The target was Cas2, a CRISPR-associated endoribonuclease from Actinomycetota. The site was a largely helical surface on which charged and polar side chains surrounded a small hydrophobic patch, and the binder was a 123-residue nanobody. Every structure and every conclusion about binding here came from computational prediction, not measurement.

Target sequence: MARRRYLLAYDIRDERRLRAVANCVEGYGHRMQYSVFICDLSPAELVFLRTDIDQLICHSEDSIMLIDLGSSDNPSGIVFLGRHQRLPDRGATII

Starting nanobody: QVQLVESGGGLAKPGGSLRLSCVATGTIYRVFARGWYRQAPGKDRELVAEIASNGKTNYADSVKGRFTISRDDAKNAVYLQMSDLKSEDTAVYYCNIFSRRGPSSSSGVVDYWGQGTRVTVSS

Backbone model:
């Protein structure tokens, strides 16, 4: 029901699949690093994201890591060193 | 049997415009992206423009600001508006659809290709 924040990281071993996965994940979240995203997802959106990724990747070569960061607006334990993107706001959801 | 048919190619002068069209027929499952690639003689096929199912577009640096990709999901069509054409745009242009291979997610993914339409830009 309520949205939860996820960190999604991927290692895709093929350029065509890499581009497709990146485009897919950009529809669900905000890029933090080259292959690392923050996604604020409802349970239904999480299912859609996992289904889309499952269809795109080569399961024997590619890897996806999805970490539940919880439901709070201010998840503890995230530290940035060096240049980084701002964490997206969890406040009023933009349409 | 999926078939992609390109049209709109031809001869243009530098600075001119062309509009490429591609219409798909046959059973196409979940579409992840539609695009245009090109291949000049002696070169590898390269991405020109693509539009993902979520509407995100990507362009080759050499065509940014001059070419615009668009789509019509109801007609299974994708278009490339080409403006300010240059001699280096001379190539065979291929329509592409990146989709699920079959009705099951275990079917994997596939790129479908058209047979190509020639664009010649000559002084």
């Amino acid at each position: 029901m309520a949205r939860r924040r996820y960190l999604l990281a991927y290692d895709i071993r093929d350029e065509r699949r890499l581009r497709a996965v990146a485009n897919c994940v950009e529809g669900y979240g905000h890029r933090m690093q080259y292959s690392v995203f923050i996604c604020d997802l409802s349970p239904a959106e999480l299912v859609f994201l996992r289904t889309d990724i499952d269809q795109l990747i080569c399961h024997s070569e590619d890897s996806i890591m999805l970490i539940d960061l919880g439901s709070s607006d201010n998840p503890s334990g995230i530290v940035f060193l060096g240049r980084h993107q701002r964490l997206p706001d969890r406040g009023a959801t933009i349409i | 049997q999926v078939q992609l048919v390109e049209s709109g190619g031809g001869l243009a002068k530098p600075g001119g415009s062309l509009r490429l069209s591609c219409v798909a027929t046959g059973t196409i499952y979940r579409v992840f992206a539609r695009g245009w690639y090109r291949q000049a003689p002696g070169k590898d096929r390269e991405l020109v423009a693509e539009i993902a199912s979520n509407g995100k577009t990507n362009y080759a640096d050499s065509v940014k600001g001059r070419f615009t990709i668009s789509r019509d999901d109801a007609k299974n069509a994708v278009y490339l508006q080409m403006s300010d054409l240059k001699s280096e745009d001379t190539a065979v242009y291929y329509c592409n659809i990146f989709s699920r291979r079959g009705p099951s997610s275990s079917s994997g993914v596939v790129d479908y290709w058209g047979q190509g339409t020639r664009v010649t830009v000559s002084s």

Residues were numbered sequentially along each chain, not by an antibody scheme. In the starting model, the binder's F32 and F98 lay against the target's L56, with F98 also covering R16 and A20. The binder's R30, E50, K56 and D111 formed salt bridges with the target's D52, R19, E26 and R16, respectively. Each mutant was made from, and compared with, the incumbent, the best design up to that point.

F32H replaced the CDR1 phenylalanine that rested against the target's Q55 and L56. Predicted affinity decreased relative to the incumbent, and the starting design was kept. The mutant could not be placed reliably on the target, so no new contacts could be read. A smaller, more polar ring was plausibly a poorer partner for leucine.

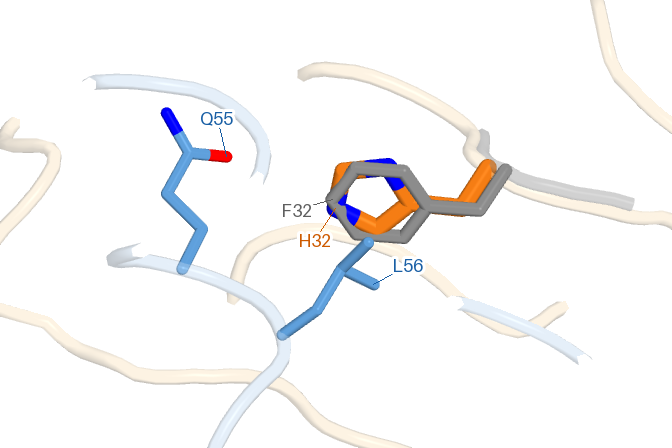
F32H with target Q55 and L56, showing the old side chain in gray, the new one in orange and target residues in blue. In every panel, a dashed line is a polar contact in that particular model; the text goes by what most predictions agree on, which may be fewer bonds.

F32I+S105T changed the same phenylalanine together with a CDR3 serine that touched the target's Q55. With both in place, the binder was predicted to underperform the incumbent, and the pair was dropped. Again no dependable pose emerged. Both new side chains branch next to the backbone and may have fitted awkwardly, but their effects could not be separated.

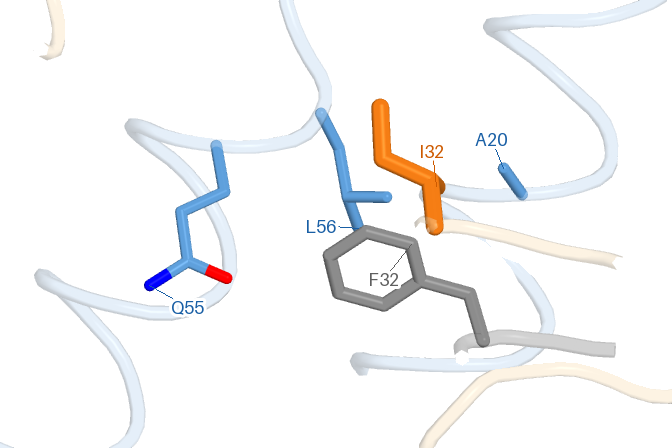
F32I with target A20, Q55 and L56.

F98W enlarged the CDR3 ring that covered the target's R16, A20 and L56. Introducing it increased predicted affinity, and the mutant became the incumbent. W98 stayed against R16 and A20 but lost L56. Elsewhere, the binder's N96 gained a hydrogen bond to target R16 and its N58 settled against target R19, while its Y37 and E50 lost hydrogen bonds to target R19 and N23, respectively. The broader indole probably made a better cover for the alanine and the long arginine side chain.

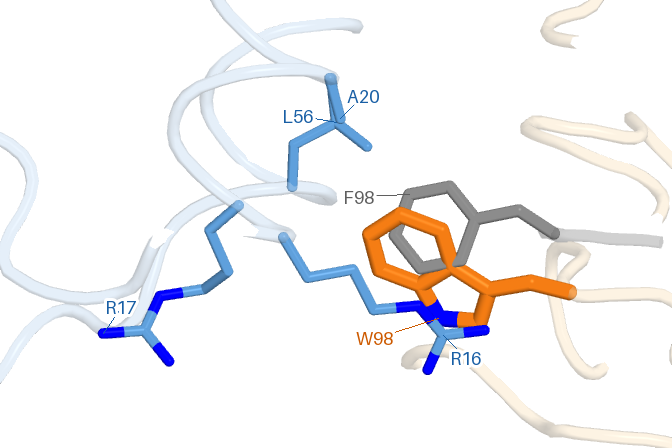
F98W with target R16, R17, A20 and L56.

A33L+N58V altered a CDR1 alanine with no consistent target contact and the CDR2 asparagine lying against the target's R19. Benchmarked against the incumbent, this mutant ranked higher for predicted binding, and both replacements were carried forward. L33 reached the target's R16 and A20, and V58 kept the contact with R19. The binder's W98 extended to target R17 and L56, and its S105 backbone hydrogen-bonded to target Q55, although the N96 bond was lost. Leucine filling unused space was a reasonable explanation, but neither replacement was tested alone.

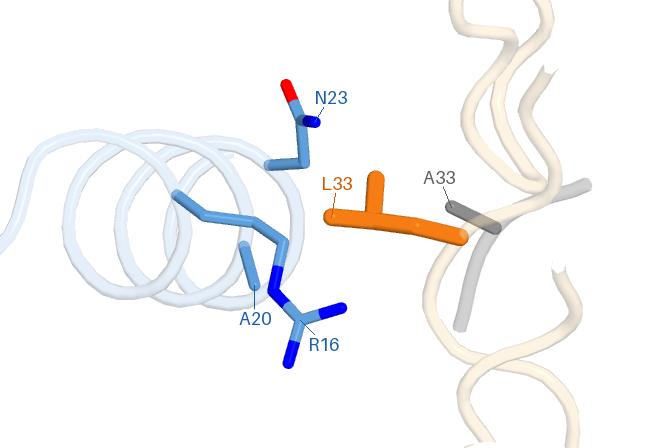
A33L with target R16, A20 and N23.

R30K+N96L changed the CDR1 arginine paired with the target's D52 and a CDR3 asparagine that only grazed the target's R16. In the prediction the pair seemed to hurt binding badly, and it was discarded. K30 kept the salt bridge and L96 leaned on R16, but the binder's L33 lost target A20. Leucine may have crowded that region, or lysine may have lacked arginine's reach and hydrogen-bonding range. The mutant did not distinguish these possibilities.

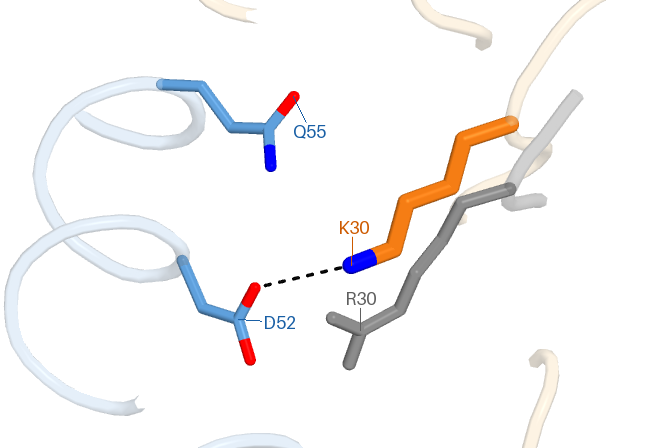
R30K with target D52 and Q55.

W98F restored the original ring where tryptophan now spanned the target's R16, R17, A20 and L56. Relative to the incumbent, it made the modelled interaction weaker, so W98 stayed. F98 reached only R16 and A20, and the return of the hydrogen bond from the binder's N96 to R16 did not compensate. The smaller ring apparently covered too little of the patch.

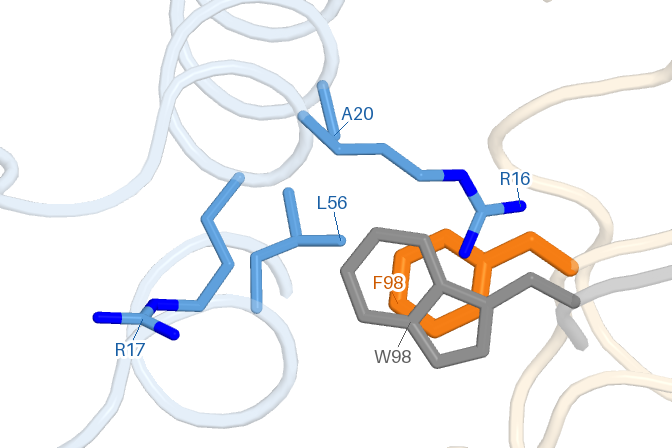
W98F with target R16, R17, A20 and L56.

R30N removed the charge from the binder's salt bridge to the target's D52. Predicted affinity fell below the incumbent's, and arginine was retained. N30 had no lasting target contact, and the binder's S105 slipped off target Q55. Asparagine was probably too short to engage the target from this position.

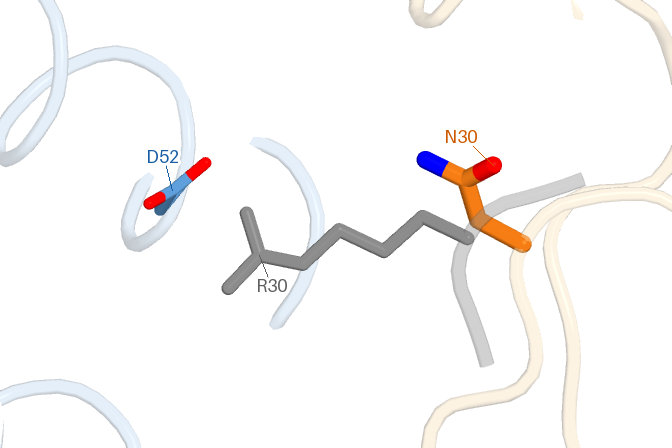
R30N with target D52.

L33I exchanged the binder leucine lying against the target's R16 and A20 for its isomer. With it in place, the binder was predicted to underperform the incumbent by a wide margin, and L33 was kept. No trustworthy pose was obtained. Because size and hydrophobicity barely changed, shape was the likely cause: isoleucine branches closer to the backbone and may not have fitted the same space.

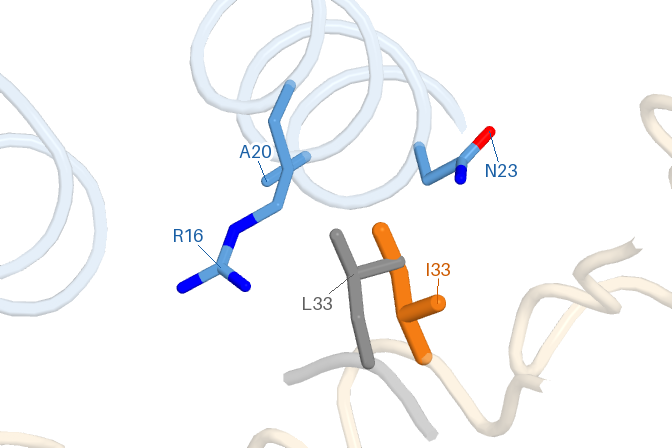
L33I with target R16, A20 and N23.

G108D put an acidic side chain on a CDR3 glycine that only brushed the target's Q55. Introducing it decreased predicted affinity, and the incumbent stood. D108 came no closer to a real contact with Q55, while the binder's S105 stopped resting against that residue. Glycine may have allowed a loop conformation that a side chain disturbed.

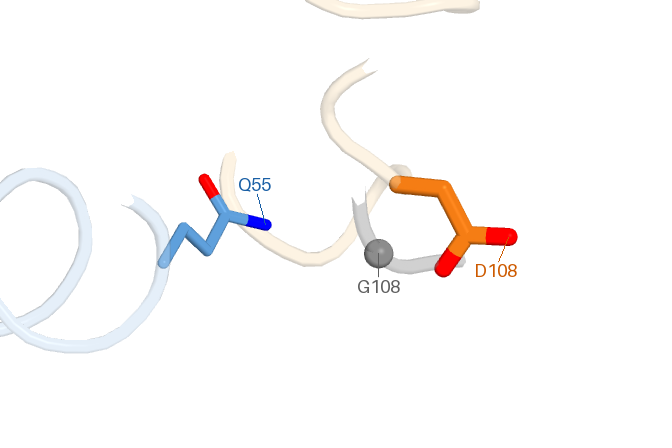
G108D with target Q55.

G108R tried the opposite charge at the same glycine near the target's Q55. Benchmarked against the incumbent, the mutant ranked lower for predicted binding and was set aside. R108 found no regular partner, and the binder's S105 again lost its packing against Q55. Similar results with both charges pointed to backbone freedom or lack of room more than to electrostatics.

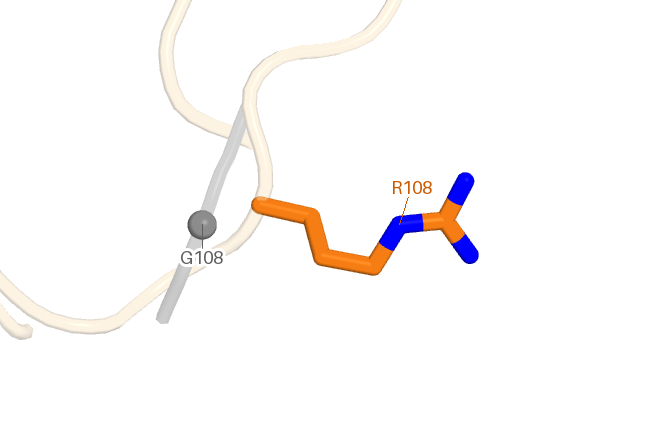
G108R, with no target residue near enough to be drawn.

N54S shortened a CDR2 asparagine that lay against the target's N23. In the prediction it seemed to help binding, and the mutant became the incumbent. S54 itself made no persistent contact, but the interface shifted. The binder's R30 left target D52 and hydrogen-bonded to the backbone of target N23 and C24, its F32 gained target A20, and its S105 gave up packing against target Q55. The benefit was probably indirect, with the smaller side chain letting CDR1 settle against the helix.

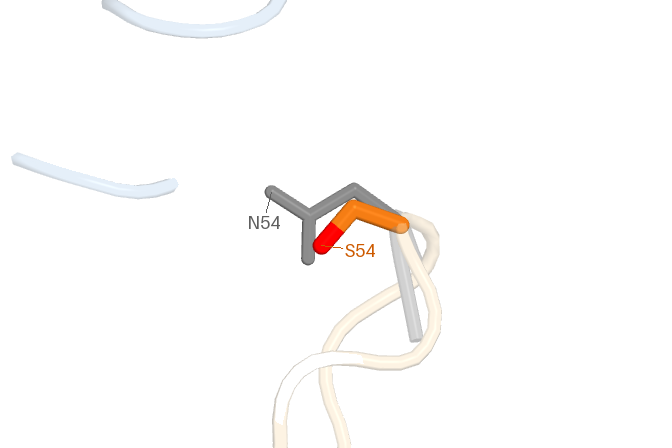
N54S, with the old binder superposed on the new pose and no target residue near enough to be drawn.

W98F was then made in this new background, where the tryptophan still covered the target's R16, R17, A20 and L56. Relative to the incumbent, the modelled interaction was weaker, and W98 was kept. F98 held A20 and L56 but neither arginine. Hydrogen bonds from the binder's Y37 to target R19 and from its V109 backbone to target Q55 also disappeared. Phenylalanine again seemed too small to span the whole patch.

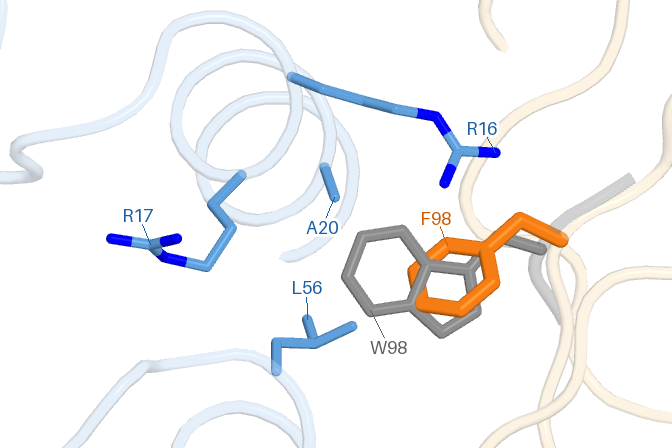
W98F with target R16, R17, A20 and L56.

F32I+S105F changed two residues that were by now well engaged. The binder's F32 lay among the target's A20, C24, D52 and L56, with a backbone hydrogen bond to N23. Its S105 touched target F48 and T51 and hydrogen-bonded to the F48 backbone, to D52 and, through its own backbone, to Q55. Predicted affinity decreased sharply from the incumbent's, and neither replacement was kept. I32 retained only A20 and the backbone bond, while F105 rested on F48, T51 and D52 without serine's hydrogen bonds. The binder's CDR2 gained contacts with target N23, but its R30 lost its bonds to the target backbone and its L33 lost target R16. Either replacement could have unsettled the fit.

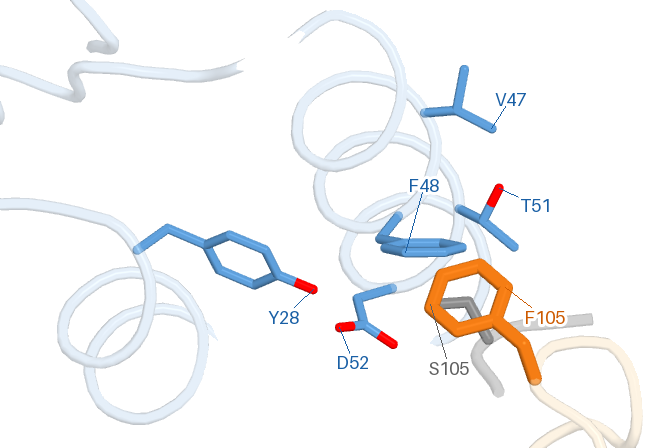
S105F with target Y28, V47, F48, T51 and D52.

F32I alone replaced the binder ring seated among the target's A20, C24, D52 and L56. With it in place, the binder was predicted to underperform the incumbent greatly, so F32 stayed. I32 touched only A20 and L56. The binder's R30 again lost its bonds to the target backbone and its L33 lost target R19, while its A52 met target N23. F32I was thus enough for a large loss, leaving the effect of S105F unresolved. Together with F32H, this suggested a need for a side chain both large and nonpolar.

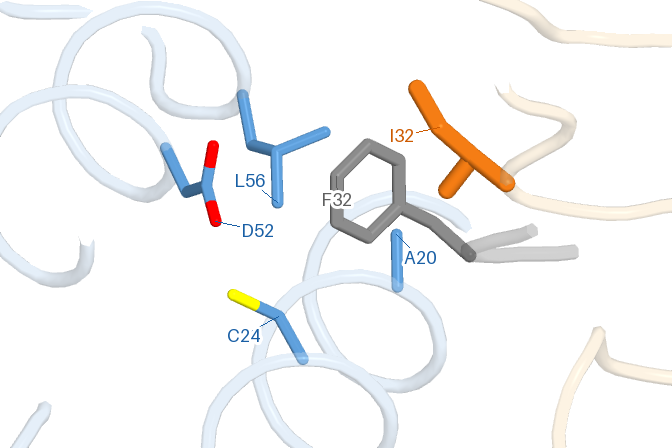
F32I with target A20, C24, D52 and L56.

G102R added a long, basic side chain to a CDR3 glycine that had no regular target contact. Introducing it decreased predicted affinity, and glycine was retained. R102 did not engage the target either, and the contacts offered no explanation. Reduced loop flexibility was one possibility.

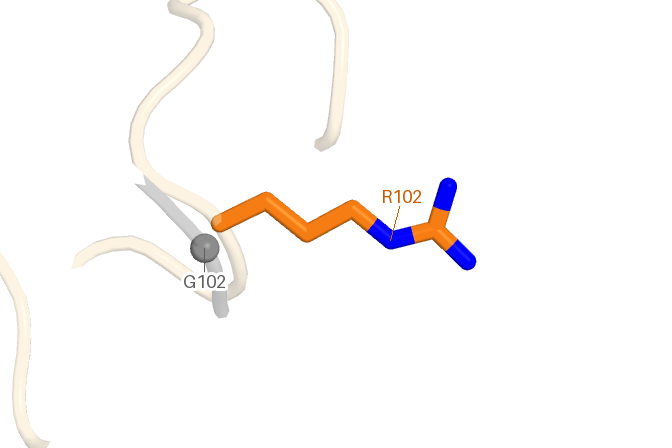
G102R, with no target residue near enough to be drawn.

K56D+W98F reversed the charge of a CDR2 lysine that now sat near the target's like-charged R31, and shrank the ring covering target R16, R17, A20 and L56. Benchmarked against the incumbent, the mutant ranked about equally for predicted binding and did not displace it. D56 lay near the target's E26, trading one like-charge neighbor for another. F98 kept only A20 and L56, the binder's Y37 and V109 lost the same hydrogen bonds as before, and its S105 gained packing against target D52. Since W98F alone had been unfavorable, K56D may have offset it, although the contacts did not show how.

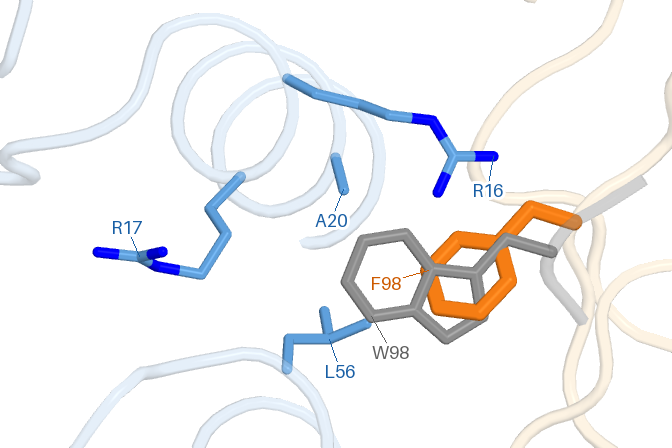
W98F with target R16, R17, A20 and L56.

S53N enlarged a CDR2 serine that had no sustained target contact. In the prediction it seemed not to matter for binding, and the incumbent was unchanged. N53 also stayed clear of the target, which probably explained the tolerance. The binder's R30 exchanged its hydrogen bond to the target's N23 backbone for contact with target Y28.

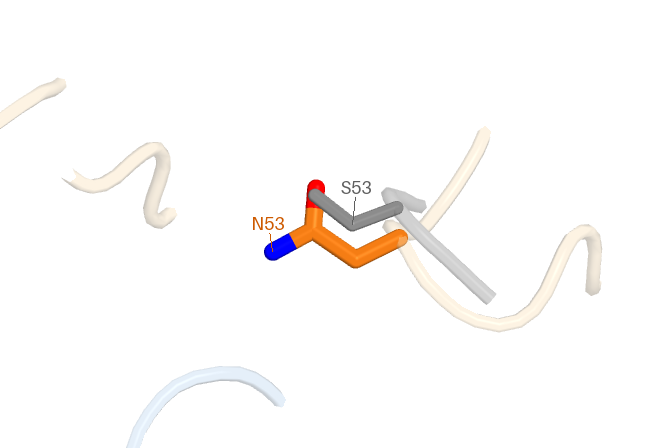
S53N, with no target residue near enough to be drawn.

R100L replaced a CDR3 arginine that hydrogen-bonded to the target's Y28 and formed a salt bridge with its D52. Relative to the incumbent, it made the modelled interaction much weaker, and R100 was kept. L100 only skimmed D52. The binder's R30 returned to that aspartate and abandoned the target backbone, and its F32 lost target A20. By pairing with D52, R100 had probably left R30 free to bind the helix, a role that leucine could not fill.

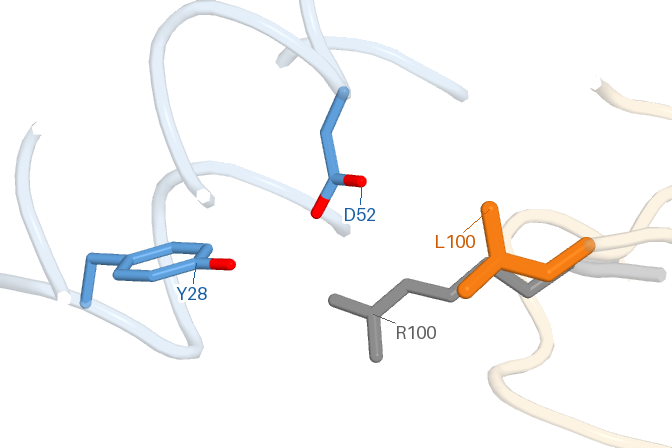
R100L with target Y28 and D52.

The best design overall was therefore A33L+N54S+N58V+F98W. It ranked far above the start for predicted binding, with moderate confidence in the modelled interface.

Final nanobody: QVQLVESGGGLAKPGGSLRLSCVATGTIYRVFLRGWYRQAPGKDRELVAEIASSGKTVYADSVKGRFTISRDDAKNAVYLQMSDLKSEDTAVYYCNIWSRRGPSSSSGVVDYWGQGTRVTVSS

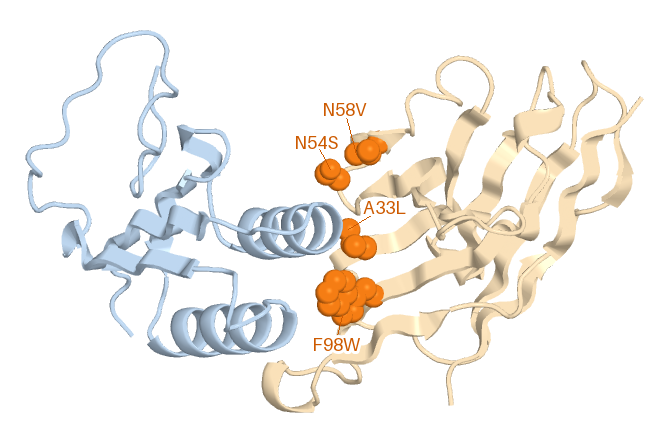
The whole final complex, with the target in pale blue, the binder in pale orange and side chains differing from the start as orange spheres.

The predictions favored a binder that covered the target's A20, L56 and neighboring arginines with well-shaped hydrophobic side chains: phenylalanine at 32, leucine at 33 and tryptophan at 98. Around this core they favored arginine at binder position 100 for target Y28 and D52, and arginine at 30 for the backbone of target N23 and C24. In the final model, the binder's Y37, E50, N96 and D111 supplied polar partners for target R16 and R19, while its S105 and V109 held the helix bearing target Q55, though these roles were not tested individually. A small serine was preferred at binder position 54, and 53 tolerated asparagine. The predictions argued against isoleucine at 32 or 33, histidine at 32, a smaller ring at 98, short or nonpolar substitutes for the arginines at 30 and 100, and charged side chains in place of the CDR3 glycines at 102 and 108.